A binder for the ECF-like RNA polymerase sigma-70 protein of Rhodopirellula baltica faces a mixed chemical problem. The largely helical site sets greasy side chains among charged ones, so a partner must cover the former without stranding the latter.

The target sequence is: MDSRQQQAEFVRLLSANHRRIQSFILTLLPDQDLAQDAMQNTSVVMWQKFQQFEPGTDFTAWAFRIARYEVLALMRIHGKVRMIFDESLCESIADDVERHGANVDVRMQILNECLSMLSAKDSELLTRRYEEGATIKSVAESVGRPIEGMYKAMSRIHRALFECTRRKLATSE

The starting binder, a 64-residue miniprotein, is: SKEKVAERLREFIDEAAQNDEQREGLERFLERIIKSQKNTPPEELKEFEKNAIHLLPIYLYVFL

Predicted structure:
């Protein structure tokens, strides 16, 4: 295969798998700017190593292996040691992404849309719940509500998110 | 401790899961996260737990 055929083959394979690779990266690194950086780094490394890719083998698995390393490298640079995903967990997430195909990116977008549709009050409660060290008890105390009422509020918020995402997925199919 | 981290993550699952299928799926995913935790130094357990709490709802809404 000459150099032009090799370049054309790479572009075709990358284009066919771009969404799947991006979705894998976003699952591991749900920061849009960092995920974009990781995708760019992954694409460059994939091109540099494409001559080592054996035609007829699994391009997606090969690409995910490269993407995993680039995500981990980027996390160490920007996040000190914010999240430690070992290779086994990353591989299992990659398997889940491959099983669900290219729809992971769409589902992430739908989740973000549904989060934006929460009331200001509910969005604030959810934000407090995800703060470092937060518990249902600490969130309830911070807003002056009984713990039992806070469990019900969080359950209602999660039900609303679940129903919103399911509804949007059904119409996008 | 690792046991306390696992217990708090399971309590999060109880909070977020809307049915038994979601609970079972989240619990299976949590077991994969906990296996990853085995090589995490004690001083990094807080950061691990924070990232796992972030990851669980994404898994719920994207894969389940």
């Amino acid at each position: 295969m000459d150099s032009r055929q090799q370049q054309a083959e790479f572009v075709r394979l990358l284009s066919a798998n771009h969404r799947r690779i991006q979705s894998f990266i976003l699952t591991l690194l749900p920061d849009q700017d960092l995920a974009q950086d990781a995708m760019q780094n992954t694409s460059v490394v994939m091109w540099q190593k494409f001559q080592q890719f054996e035609p007829g083998t699994d391009f997606t698995a090969w690409a995910f292996r490269i993407a995993r390393y680039e995500v981990l490298a980027l996390m160490r640079i920007h996040g000190k040691v914010r999240m430690i995903f070992d290779e086994s967990l990353c591989e299992s997430i990659a398997d889940d992404v491959e099983r669900h195909g290219a729809n992971v990116d769409v589902r992430m977008q739908i989740l973000n849309e549904c989060l934006s549709m929460l009331s200001a009050k509910d969005s604030e409660l959810l934000t407090r719940r995800y703060e470092e060290g937060a518990t249902i008890k600490s969130v309830a105390e911070s807003v002056g509500r009984p713990i039992e009422g806070m469990y019900k509020a969080m359950s209602r918020i999660h039900r609303a998110l679940f129903e919103c995402t399911r509804r949007k997925l059904a119409t996008s199919e | 401790s690792k046991e306390k981290v696992a217990e708090r993550l399971r309590e999060f699952i109880d909070e977020a899961a809307q049915n038994d299928e979601q609970r079972e799926g989240l619990e299976r995913f949590l077991e994969r996260i906990i296996k990853s935790q085995k090589n995490t130094p004690p001083e990094e357990l807080k950061e691990f737990e924070k990232n796992a709490i972030h990851l669980l709802p994404i898994y719920l809404y994207v894969f389940l």

All structures and outcomes here are computed, not measured, and may be mistaken. Each round makes one or two swaps in the incumbent, the best design so far.

Problem: Could F63T boost the binder's affinity for the target?

Solution: No, predicted binding falls. Phe63, in the binder's third helix, lies against the target's Thr27, Asp96, Val97, His100 and Val104. Threonine reaches only Val97, probably too little to fill this space.

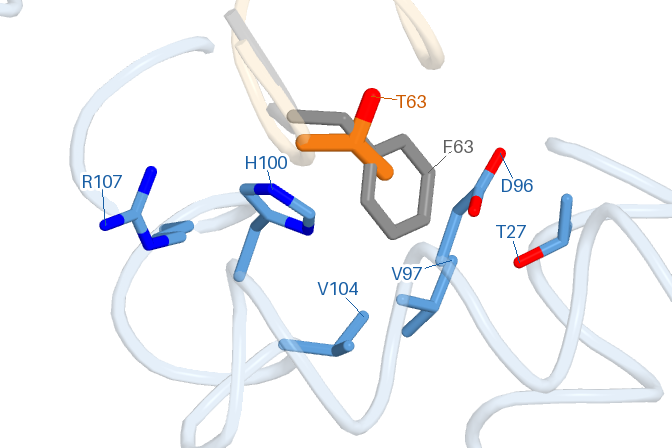
F63T near target Thr27, Val97, His100 and Val104, with the old side chain gray, the new orange and the target's residues blue. In every panel, a dashed line is a polar contact in that particular model; the text counts only contacts that most of the models share.

Problem: Is A16V an improvement or a regression?

Solution: A predicted improvement, and it becomes the incumbent. Alanine and valine at this first-helix position both touch the target's His158, though valine may cover it better. Contacts also shift elsewhere, so the cause is uncertain.

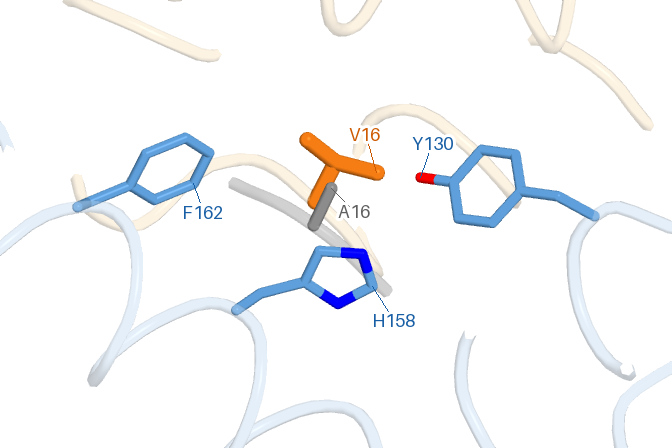
A16V near target Tyr130, His158 and Phe162.

Problem: Would E15D help or hurt the interaction?

Solution: It is predicted to hurt badly. Like the binder's Glu15, aspartate forms a salt bridge with the target's Arg129, but the binder's His54 loses its hold on target Tyr130. The shorter acid may keep the bridge only by shifting the binder.

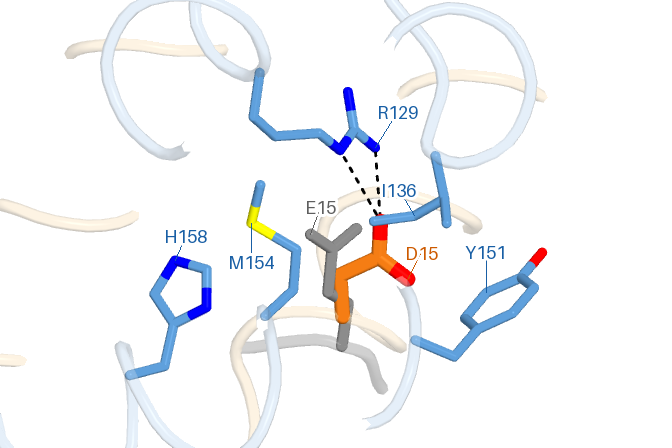
E15D near target Arg129, Ile136 and His158.

Problem: Could Y61R strengthen binding?

Solution: No, predicted binding drops sharply. Tyr61, in the binder's third helix, rests on the target's Leu111, Leu161, Phe162 and Thr165. With arginine, the model cannot place the binder reliably, plausibly because this greasy patch resists burying a charge.

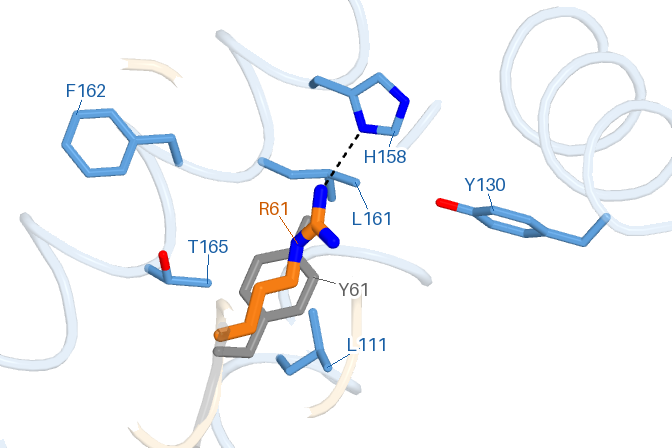
Y61R near target Leu111, Leu161, Phe162 and Thr165.

Problem: Does P57F mark an advance or a setback?

Solution: A predicted advance, and it is carried forward. The binder's Pro57 touches only the target's Tyr130, whereas phenylalanine also reaches Leu111 and Leu161. The ring likely fills vacant hydrophobic space, and removing proline may steady the third helix.

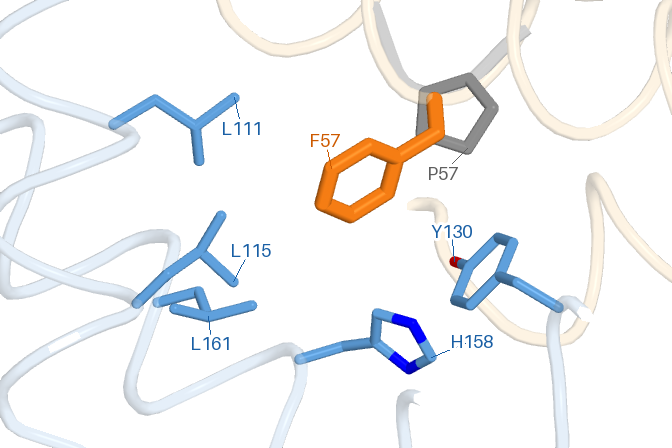
P57F near target Leu111, Tyr130 and Leu161.

Problem: Would I58A with F63Y help or hurt?

Solution: Neither, really, in the prediction, so the incumbent stays. Shrinking the binder's Ile58 keeps contact with target Pro30 but gives up Met108. Tyr63 preserves most of the old ring's packing and hydrogen-bonds to target Thr27. A loss and a gain may cancel, or both swaps may be neutral.

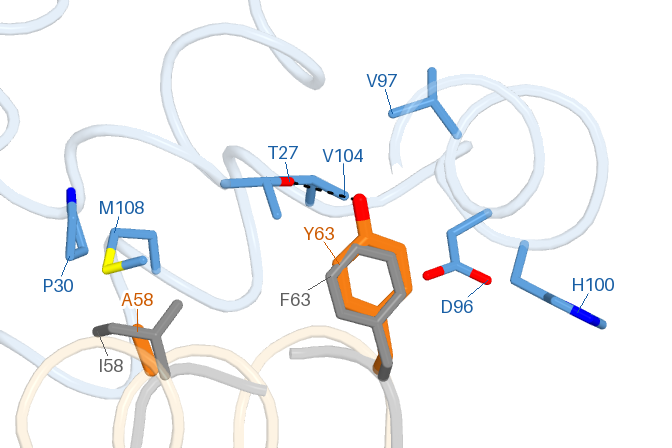
I58A and F63Y near target Thr27, Pro30, His100 and Met108.

Problem: Could L64E raise affinity?

Solution: No, modelled binding weakens. At the binder's tail, leucine and glutamate alike only graze the target's Arg107, and no salt bridge forms. These contacts do not explain the decline.

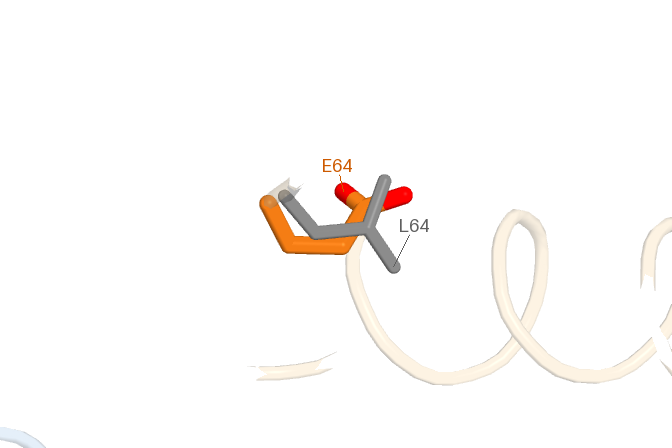
L64E, with no target residue close enough to be drawn.

Problem: Is F12W with L55V an improvement or a regression?

Solution: A predicted regression. In the binder's first helix, Trp12 keeps phenylalanine's contact with target Tyr130 and adds a hydrogen bond. In the third, Val55 trades leucine's contacts with target Phe85 and Ile93 for Met83. The binder's Arg32 also loses its bonds to target Ser92 and Asp96. Shortening Leu55 may loosen this side, but neither swap is tested alone.

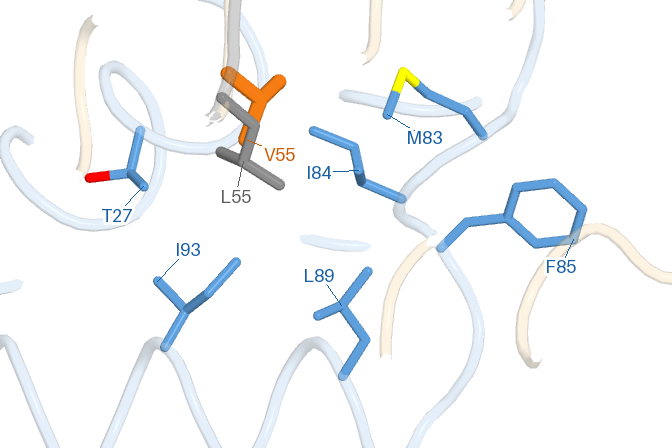
L55V near target Met83, Phe85 and Ile93.

Problem: Would I53M with Y61H help or hurt?

Solution: The pair is predicted to help, and both swaps join the incumbent. The binder's Met53 leans on target Tyr130, as isoleucine does. His61 keeps a ring against target Leu111 and Leu161, while giving up tyrosine's contact with Thr165 and hydrogen bond to the His158 backbone. The binder's Phe57 now reaches His158, hinting that the neighbours settle better, though neither swap can take the credit alone.

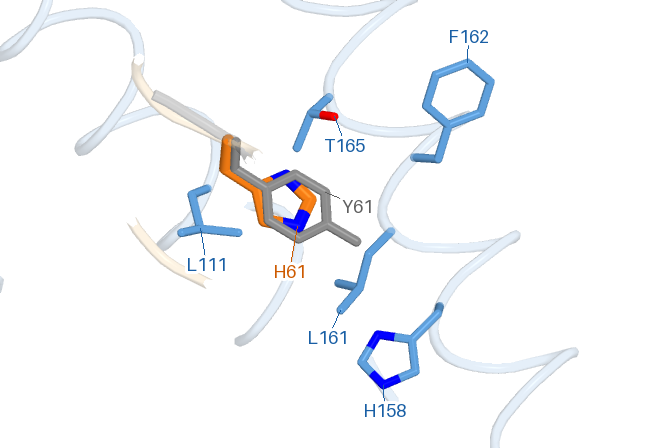
Y61H near target Leu111, His158, Leu161 and Thr165.

Problem: Could F57I with Y59F tighten binding?

Solution: No, it is expected to loosen. The binder's Ile57 keeps target Tyr130 but loses Leu111, His158 and Leu161, much of what the ring gained over proline. Phe59 lacks the hydroxyl that bonds Tyr59 to target Asp96. Either loss could be responsible.

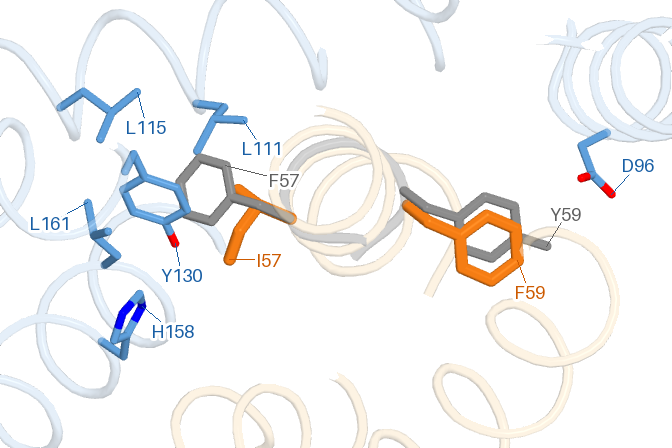
F57I and Y59F near target Asp96, Leu111, Tyr130 and Leu161.

Problem: Is K46S a step forward or back?

Solution: Neither; it is predicted to perform on par and is not kept. The binder's Lys46 touches Glu132 in a target loop without forming a salt bridge. Serine keeps the contact and adds a hydrogen bond, which may be worth little where water competes.

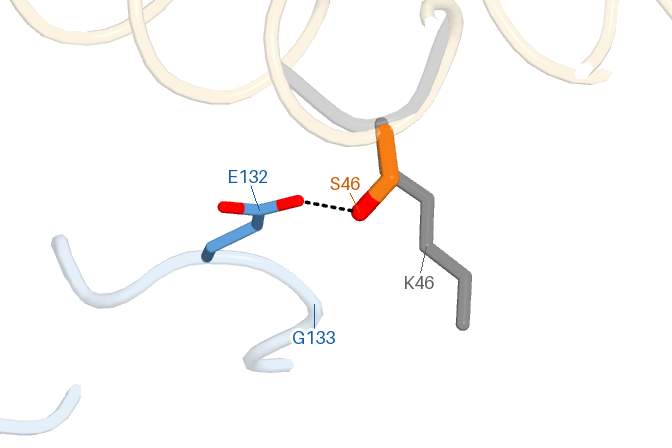
K46S near target Glu132 and Gly133.

Problem: Would E47D help or hurt?

Solution: Neither, by prediction, and the incumbent stands. The binder's Glu47 only brushes target Lys80 and Glu132. Aspartate settles against Val81 but lies near the like charge of Glu132, and these effects may be small or offsetting.

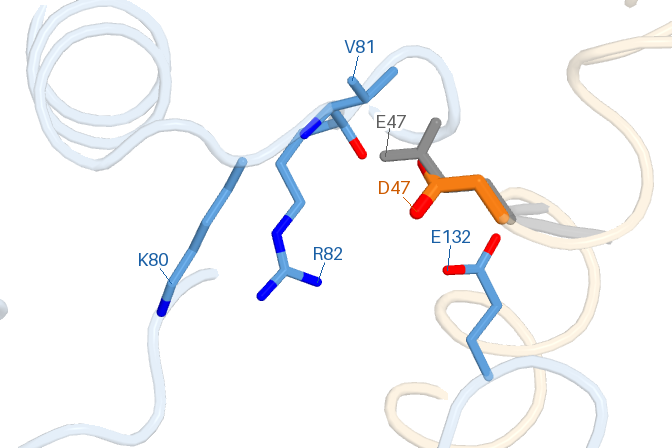
E47D near target Lys80, Val81 and Glu132.

Problem: Could E15A boost affinity?

Solution: No, predicted binding is far weaker. Alanine removes the binder's salt bridge to target Arg129 and scarcely meets Ile136, Tyr151 and Ser155. Since aspartate also fares badly, this position seems to need both glutamate's charge and its reach.

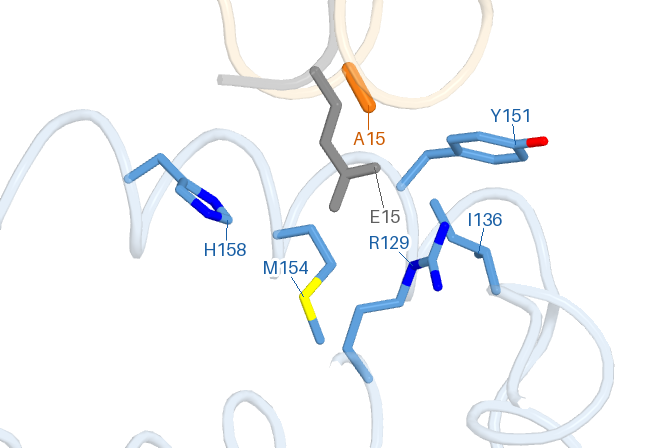
E15A near target Arg129, Ile136 and Tyr151.

Problem: Is F12Y with M53F an improvement or a regression?

Solution: A regression, as modelled. Both binder positions still touch target Tyr130, and Tyr12 adds a hydrogen bond to it, while the binder's Gln18 and Gln37 lose contacts with target Phe162 and Ile84. Extra bulk around Tyr130 may nudge the binder, but the two effects cannot be separated.

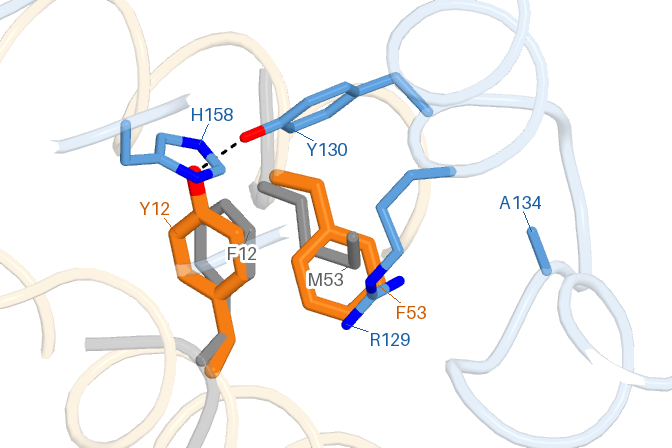
F12Y and M53F near target Arg129, Tyr130 and His158.

Problem: Would R32I with K50E help or hurt?

Solution: They are predicted to hurt severely, leaving no trustworthy model of the complex. Arg32, in the binder's second helix, hydrogen-bonds to target Ser92 and pairs with Asp96, which an isoleucine side chain cannot do. The binder's Lys50 lies against target Glu131 and Glu132, which would likely repel glutamate. Either change could be at fault.

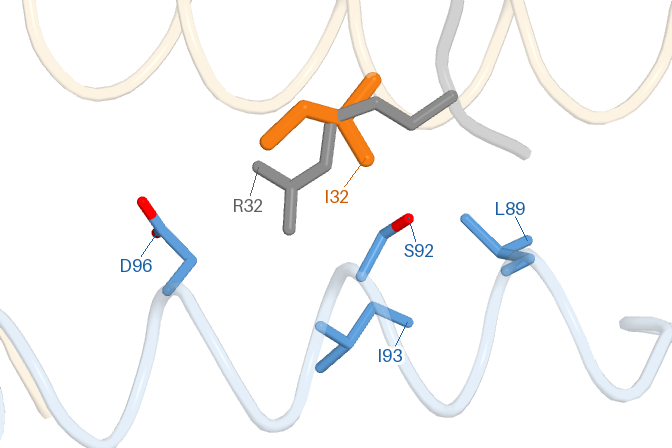
R32I near target Leu89, Ser92 and Asp96.

Problem: Could Q22K with H61D strengthen the interaction?

Solution: No, computed binding falls steeply. Replacing the binder's Gln22 with lysine gives up target Phe162 and puts a positive charge near Arg166. Asp61 hydrogen-bonds to target Thr165 but loses Leu161 and sets a charge beside Leu111. That echoes the trouble with arginine, though Lys22 may share the blame.

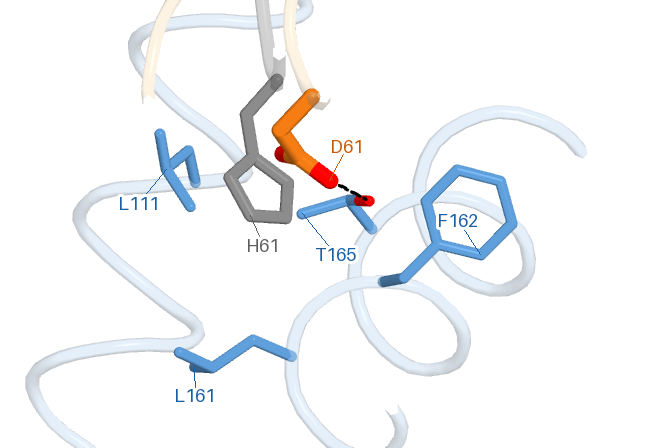
H61D near target Leu111, Leu161 and Thr165.

The best design overall carries A16V, I53M, P57F and Y61H. It is predicted to bind far better than the start, with a confidently modelled interface.

Its sequence is: SKEKVAERLREFIDEVAQNDEQREGLERFLERIIKSQKNTPPEELKEFEKNAMHLLFIYLHVFL

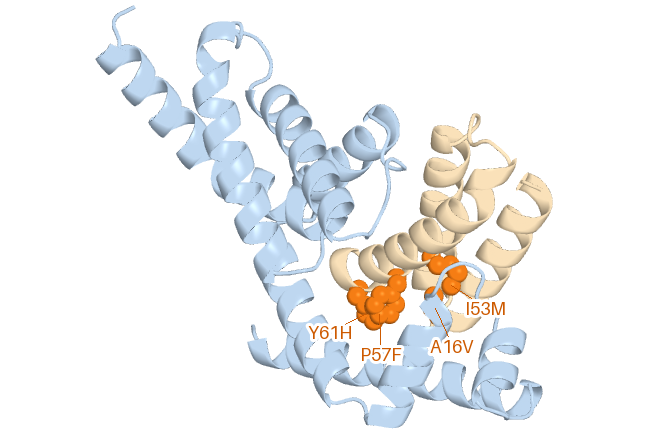
The final complex, with the target pale blue, the binder pale orange and the side chains that differ from the start as orange spheres.

For this target, the predictions favor a third helix that presents rings to the hydrophobic patches. Binder position 57 suits phenylalanine, spanning target Leu111, Tyr130 and Leu161. Position 61 suits an uncharged ring such as histidine or tyrosine, and position 63 a large aromatic beside target His100 and Val104. Valine at 16 is favored over alanine against target His158.

Among polar contacts, the clearest predicted need is binder Glu15, reaching target Arg129. Paired swaps suggest, less firmly, keeping binder Arg32 and Tyr59 on target Asp96, Lys50 by the acidic loop, Leu55 on Phe85 and Ile93, and Phe12 and Met53 on Tyr130. Binder positions 46 and 47 tolerate the small swaps tried. The predictions argue against charge at 61, shorter side chains at 15, 57 or 63, and counting on an added hydrogen bond to repay lost packing.